# Mutations in a minibinder against a bacterial STAS domain

The target is a bacterial STAS domain-containing protein, and the binder has 84 residues.

Target sequence: MEIKVYAENGRVPVTVMHVDGNIDSSTYQAFQSRAEELIEGGARYMLVDLTHTKFISSAGFRTLNVLFNKLRSLNPEANLSEEDIKKGISKGTYKSPHLKLLNLSDDVRGTFEMSGFDMFIETFKDMQTAIASF

Starting binder sequence: NLEGLEILSEEQKEEILDFLEENEDTLSQEEFFDIYFDMIFRSGFPFDPEKRSPRQRRIIERRRQANIDYLFSPASLAEAEEQQ

The predicted pose of the binder on its target:
């Protein structure tokens, strides 16, 4: 697994993580550590490009929980409590403004949805649309 | 790991679902998700929602909600802070 990082400028600066390879039991720690390094370096809006990722393990998916909460804690949303966010997730009216995914394969998307990550993480099939959504 | 995936029979799927329901309170979240993901990949349990039984739909919806509940749990929040 290799990760290429670059910046795109939309309404806000977006850090793109292009993952080439699988996020599995042997690689998820490297994926998470790289994302955390970027956050420590000032990244606040992150797009994970999964165009060349065929498989994400349960451990890989759990890193999305960690990153969602880490980015949320560093960018508190005015006038939203945790209860407001949780309620919005359940109603489909809230998605992370900080963490989004691009180009999920059919297999990854199926698992993503059956595990409930689609309830709080927005996904896209087009880079420019994804950048514009931040 | 997708290598060598074997499609589960309907009986095998029901046995795994029985195990998950019976042990939901005793399994760690990691253990539960590992078994749940393995079942999904091996079953053709399936990415097509029109082929799901009412029981399968109920379990999927419960696990989707359980992921959200975990996301806001003290354990999950501590994990996010601990890795800074």
């Amino acid at each position: 697994m290799e990760i290429k990082v670059y910046a795109e400028n939309g309404r806000v600066p977006v850090t793109v993580m292009h993952v080439d390879g699988n996020i599995d039991s042997s690689t998820y720690q490297a994926f998470q550590s790289r994302a955390e390094e970027l956050i420590e370096g000032g990244a606040r809006y992150m797009l994970v490009d999964l165009t060349h990722t065929k498989f994400i393990s349960s451990a890989g998916f759990r890193t999305l929980n960690v990153l969602f909460n880490k980015l949320r804690s560093l960018n508190p949303e005015a006038n939203l409590s945790e209860e407001d966010i949780k309620k919005g997730i359940s109603k489909g009216t809230y998605k992370s403004p900080h963490l989004k995914l691009l180009n999920l394969s059919d297999d990854v998307r199926g698992t993503f949805e059956m595990s409930g990550f689609d309830m709080f993480i927005e996904t896209f099939k087009d880079m420019q649309t994804a950048i514009a959504s931040f | 790991n997708l290598e060598g995936l074997e499609i589960l029979s309907e009986e095998q799927k029901e046995e795994i679902l029985d195990f998950l329901e019976e042990n939901e309170d005793t399994l760690s979240q990691e253990e539960f998700f590992d078994i749940y993901f393995d079942m999904i990949f091996r079953s053709g349990f399936p990415f097509d929602p029109e082929k799901r039984s009412p029981r399968q739909r109920r379990i999927i919806e419960r696990r989707r909600q359980a992921n959200i509940d975990y996301l806001f749990s003290p354990a999950s929040l501590a994990e996010a802070e601990e890795q800074q």

All structures and effects on binding are computed predictions, and none has been measured.

The starting binder sits on the target through three helices. Helix 2 lays Phe33, Phe37, Ile40 and Phe41 across a surface that includes target Phe55, Phe61, Arg62 and Met114. Helix 3 anchors Arg64 at target Asp118 and sets Ile68, Leu71 and Phe72 against a hydrophobic patch around target Ile89 and Phe120. Helix 4 passes target Asn69 and Lys70.

Each design is built on, and compared with, the best one so far, called the parent. Mutations always refer to the binder.

## Gln29Gly, Ile68Val, Gln83Ser

Following these mutations, predicted binding is enhanced, and this design becomes the parent. Val68 keeps isoleucine's contact with target Ile89 and Met119 but not Phe120. Ser83 hydrogen-bonds to target Glu36 and Lys70, whereas glutamine bonded to target Gln32. Position 29 makes no stable contact either way. The new polar bonds may help, although no mutation is isolated.

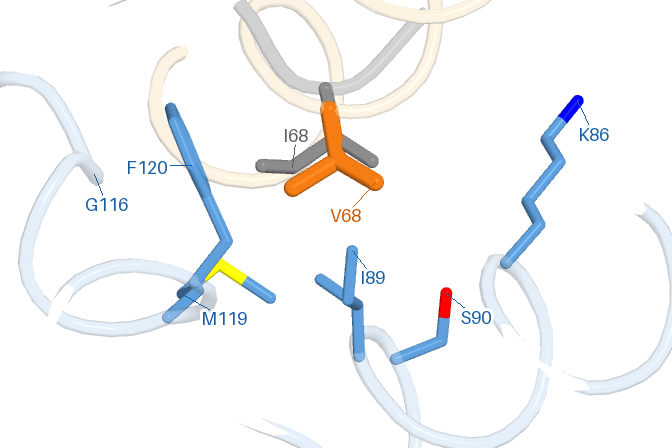
Ile68Val near target Ile89, Met119 and Phe120, with the old side chain gray, the new one orange and target residues blue. Throughout, dashed lines are the polar contacts of just the one model drawn; the text counts only contacts that most of the models share.

## Glu30Lys, Phe45Ile, Arg63Gly, Leu71Val

Carrying these mutations, the binder is predicted to interact more strongly than the parent, which it replaces. Ile45 packs against target Met114, which phenylalanine only grazed, perhaps improving hydrophobic fit. Val71 preserves leucine's contacts with target Asn65, Phe68, Asn69 and Phe120. Lys30 gives up a salt bridge to target Arg62, and position 63 remains marginal.

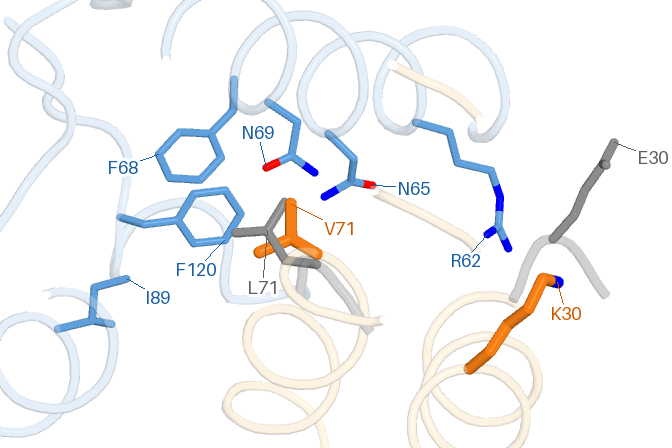
Leu71Val and Glu30Lys with target Arg62, Asn65, Phe68 and Phe120.

## Glu3Val, Ile45Met

This variant is indistinguishable from the parent in predicted binding and is not kept. Val3 loses glutamate's packing at target Phe55 and its hydrogen bond to target Ser57. The longer Met45 reaches target Gly110 as well as Met114. These changes may be minor or may cancel.

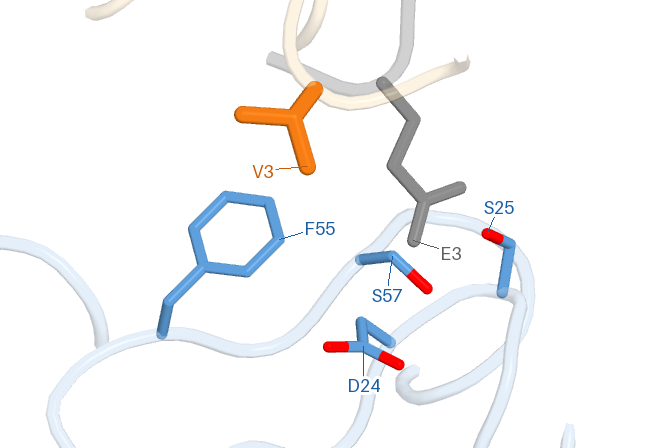
Glu3Val near target Phe55 and Ser57.

## Asp34Trp, Arg64Gln, Asn67Ile

The model reports essentially unaltered binding, so the parent stays. Trp34 packs against target Arg62 in place of a salt bridge. Gln64 loses the bridge to target Asp118 but still bonds to the target Glu113 backbone. Ile67 gives up hydrogen bonds to target Asn65 and Ser115 while staying against Phe117. Those polar links appear dispensable in this combination.

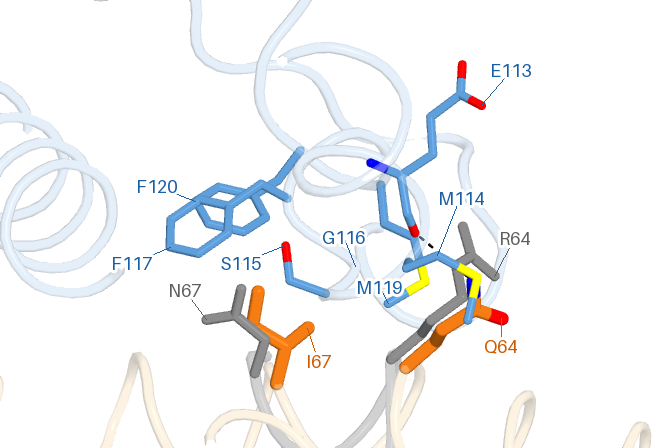
Arg64Gln and Asn67Ile beside target Glu113, Ser115 and Phe117.

## Phe37Leu, Ile40Ala, Phe41Tyr, Tyr70Arg

After these mutations, predicted binding is reduced, and the design is dropped. Leu37 no longer reaches target Ser115 or Phe117, and Ala40 only brushes target Met114. Tyr41 shifts from target Phe61 and Thr111 toward Ile56, while Arg70 largely leaves target Asn65. Thinner hydrophobic packing along helix 2 is a plausible cause.

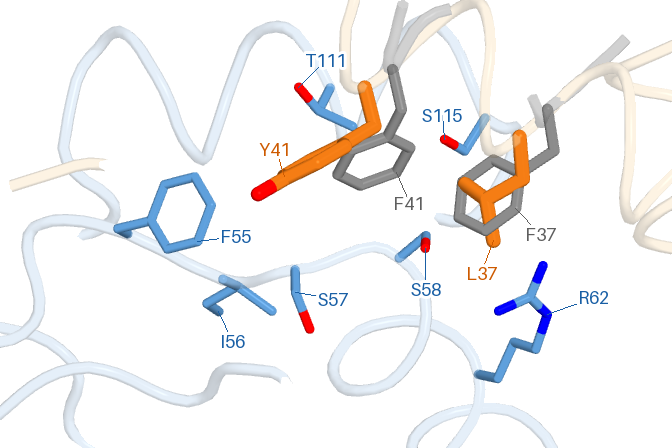
Phe37Leu and Phe41Tyr with target Ile56, Ser58, Thr111 and Ser115.

## Phe41Val, Ile60Val, Arg64Thr, Gln65Pro

This binder's modelled interaction is far weaker than the parent's, and it is discarded. Val41 loses all of phenylalanine's stable contacts, including target Phe61 and Thr111. Thr64 bonds to the target Met114 backbone but abandons target Glu113, Asp118 and Met119. Val60 still meets target Met114. Pro65 replaces a marginal contact and, lacking an amide hydrogen, may also distort helix 3.

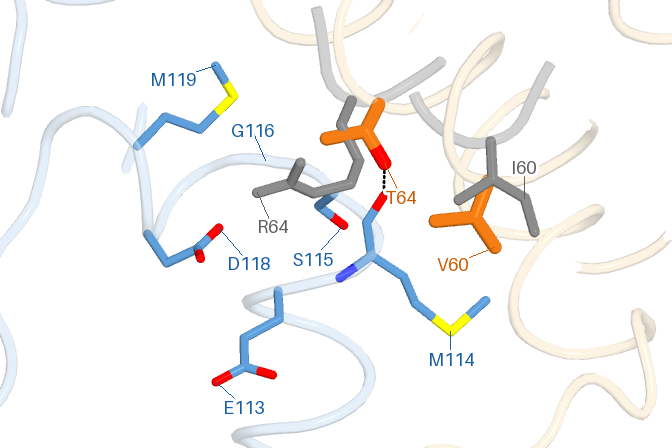
Arg64Thr and Ile60Val with target Glu113, Met114 and Asp118.

## Leu2Ile, Ser83Ala

Set against the parent, this variant is predicted to bind about equally and is not adopted. Ile2 loses leucine's contact with target Phe55. Without a hydroxyl, Ala83 cannot bond to target Glu36, though its backbone still bonds to target Lys70. Neither lost contact seems essential.

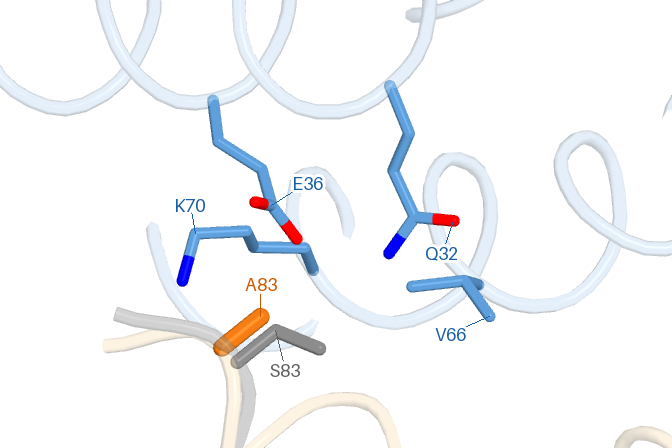
Ser83Ala near target Glu36 and Lys70.

## Val68Ile, Phe72Leu

The model again gives essentially unchanged binding, and the parent stands. Ile68 touches the same target residues as valine. Leu72 keeps target Glu82, Ile85 and Lys86 but loses target Phe68, Arg72 and Ile89. A sizeable aliphatic side chain apparently suffices here, at least alongside Ile68.

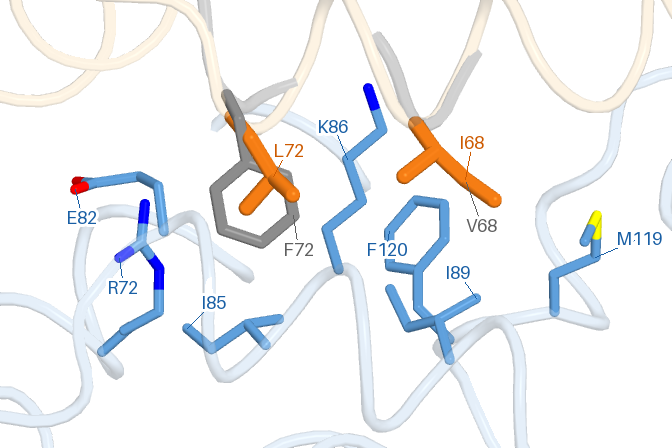
Phe72Leu and Val68Ile with target Ile85, Lys86, Ile89 and Met119.

## Phe37Tyr, Ile45Val, Arg64Lys

With these mutations, predicted binding is about unaltered, and they are not retained. Tyr37 gains a hydrogen bond to the target Ser58 backbone but loses target Phe61. Val45 moves from target Met114 to Gly110. Lys64, also long and cationic, reproduces arginine's contacts, including the salt bridge to target Asp118.

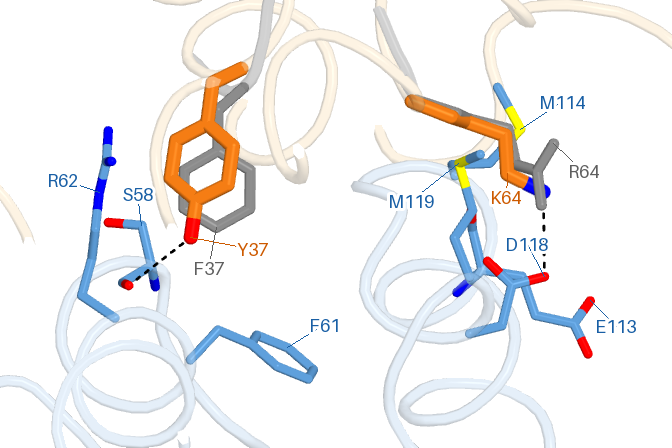
Arg64Lys and Phe37Tyr with target Ser58, Phe61, Glu113 and Asp118.

## Phe33Ala, Phe72Asp

The resulting interaction is predicted to be far weaker than the parent's, and the design is set aside. Ala33 loses the ring's packing against target Phe117. Asp72 forms a salt bridge with target Arg72, but sits near the like-charged target Glu82 and leaves target Phe68, Ile85 and Ile89. The bridge probably cannot repay the repulsion and lost hydrophobic contact.

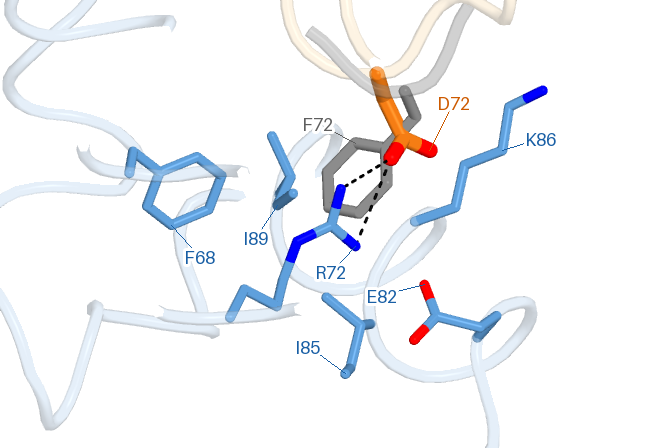
Phe72Asp among target Arg72, Glu82, Ile85 and Ile89.

## Leu2Met, Glu3Asp, Leu77Ala, Glu79Lys

This variant's computed binding is comparable to that of the parent, which remains. Met2 still meets target Phe55, and Asp3 moves its hydrogen bonding from target Ser57 to Ser58. Ala77 mostly withdraws from target Asn69, and Lys79 loses a faint contact with target Val66. These peripheral positions appear tolerant.

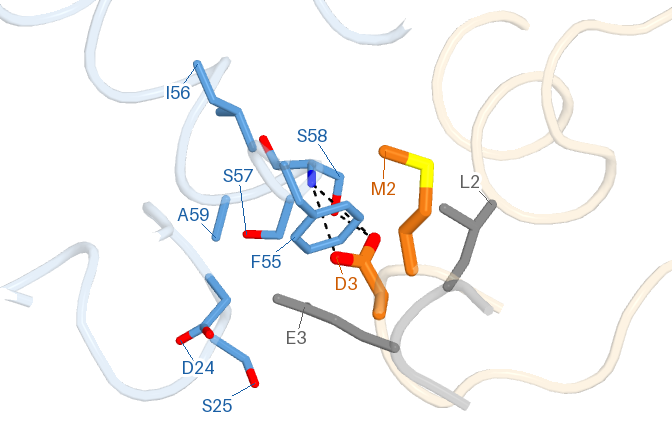
Glu3Asp and Leu2Met near target Phe55, Ser57 and Ser58.

## Phe37Ile, Phe47Leu

The model reports greatly improved binding, and this design becomes the parent. Leu47 packs against target Gly110, Thr111 and Met114, where the parent's phenylalanine had no stable contact. Ile37 keeps only target Ser58, giving up Phe61, Arg62, Ser115 and Phe117. Better seating of the binder's loop may explain the gain, but the two contributions cannot be separated.

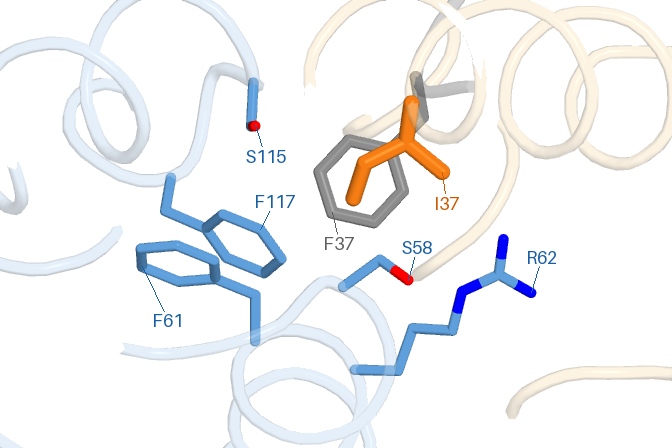
Phe37Ile with target Ser58, Phe61, Arg62 and Phe117.

## Phe41Gly, Leu77Phe

Following these mutations, predicted binding is reduced, so the parent is kept. Gly41 removes a ring that spanned target Phe55, Ser57, Ser58, Phe61 and Thr111, and glycine also tends to destabilize helices. Phe77 moves from target Asn69 to Ser73. The emptied site at position 41 is the likelier cause.

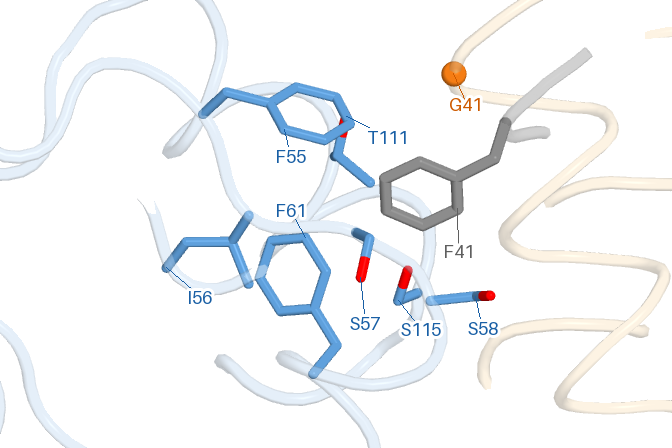
Phe41Gly near target Phe55, Phe61 and Thr111.

## Ile60Ala, Val68Ala

This binder is predicted to interact more weakly than the parent and is not carried forward. Ala60 loses target Met114, while Ala68 keeps target Met119 but loses Ile89 and Phe120. Methyl groups seem too short to cover these hydrophobic surfaces.

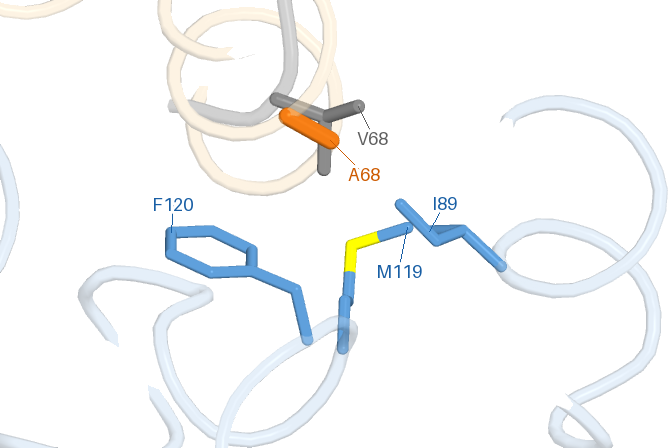
Val68Ala facing target Ile89, Met119 and Phe120.

## Val68Ala, Val71Ala

Compared with the parent, this variant has far inferior predicted binding and is dropped. Ala68 again gives up target Ile89 and Phe120. Ala71 loses target Asn65, although it still touches target Phe68 and Phe120. Shrinking both residues on the same helix face probably leaves their shared patch underfilled.

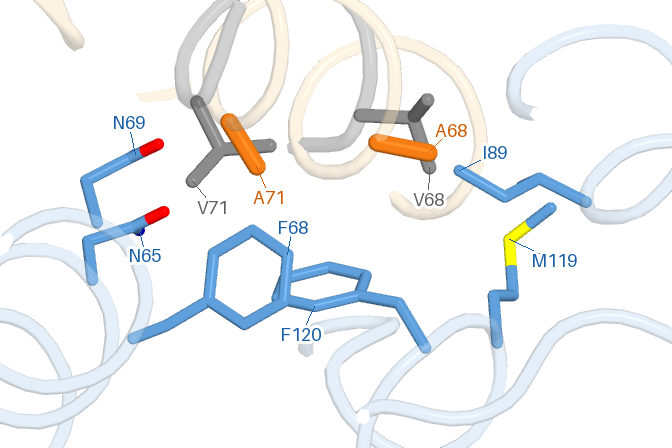
Val71Ala and Val68Ala with target Asn65, Phe68, Ile89 and Phe120.

## Leu2Pro, Ala66Ile

The model reports improved binding, and this design becomes the parent. Pro2 loses leucine's contact with target Phe55, and position 66 has no stable contact before or after. Elsewhere, binder Phe33 gains target Arg62 and Asn65, and binder Asp34 trades its bridge to target Arg62 for a hydrogen bond to Ser58. The mutated residues' own contacts do not explain the gain.

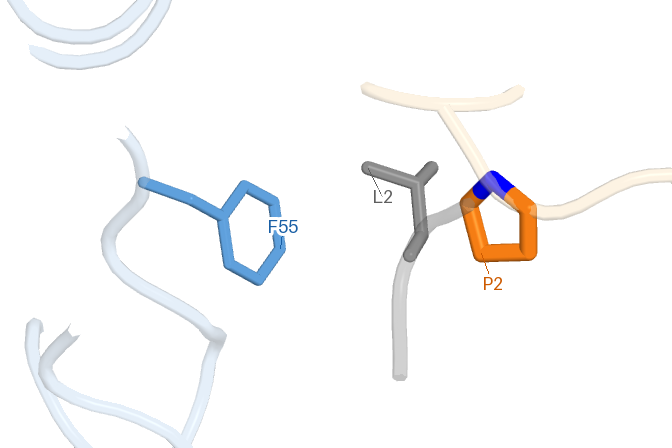
Leu2Pro beside target Phe55.

## Phe33Leu, Ile40Ala

After these mutations, predicted binding is sharply reduced, and the parent is retained. Leu33 keeps target Arg62 but loses Asn65 and Phe117. Ala40 only grazes target Met114, where isoleucine packed against both it and target Ser115. Helix 2 appears to need bulk at one or both positions.

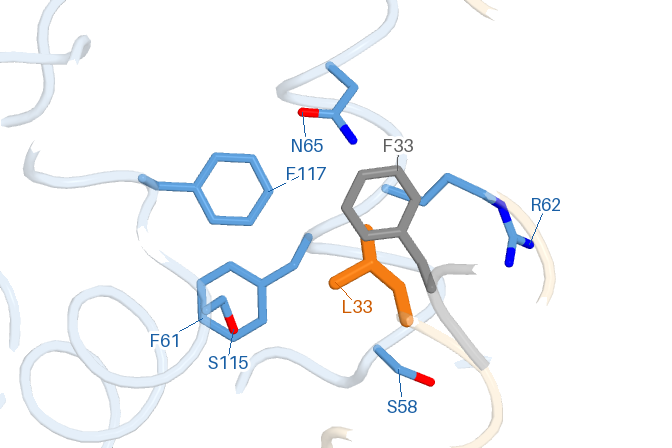
Phe33Leu with target Arg62, Asn65 and Phe117.

## The final design

The best design is the Leu2Pro, Ala66Ile variant, which also inherits Gln29Gly, Glu30Lys, Phe37Ile, Phe45Ile, Phe47Leu, Arg63Gly, Ile68Val, Leu71Val and Gln83Ser. It is predicted to bind far better than the starting design, with a confidently modelled interface.

Final binder sequence: NPEGLEILSEEQKEEILDFLEENEDTLSGKEFFDIYIDMIFRSGIPLDPEKRSPRQRRIIERGRQINVDYVFSPASLAEAEESQ

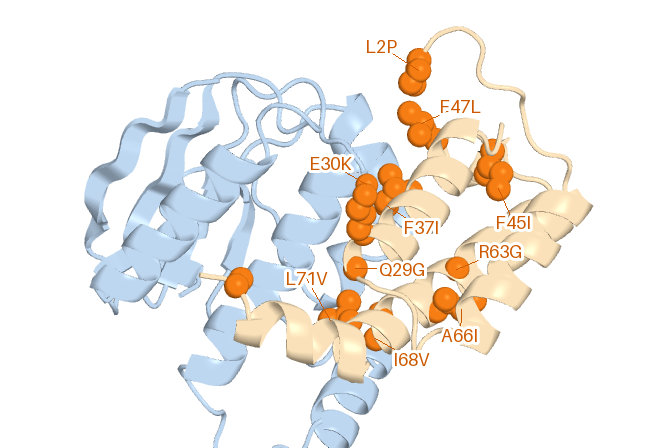
The final complex, with the target pale blue, the binder pale orange and side chains that differ from the start as orange spheres.

## What the predictions favor against this target

The predictions favor hydrophobic coverage of two regions, though every inference rests on combined mutations. The first runs from target Phe55 and Phe61 to Met114 and Phe117. It suits phenylalanine at binder positions 33 and 41, with aliphatic residues at 37, 40, 45, 47 and 60. The largest predicted gain pairs Ile37 with Leu47.

The second region, around target Phe68, Ile85, Ile89, Met119 and Phe120, suits valine or isoleucine at binder position 68, valine at 71 and phenylalanine or leucine at 72. Between the regions, arginine or lysine at binder position 64 pairs with target Asp118, although that bridge appears optional. The binder's ends tolerate varied side chains.

The predictions argue against shrinking binder residues 33, 40, 41 or 60, placing alanine at 68 and 71, or putting an acid at 72 near target Glu82. Proline within helix 3 is also suspect. Overall, preserving hydrophobic packing appears to matter more than keeping any one salt bridge.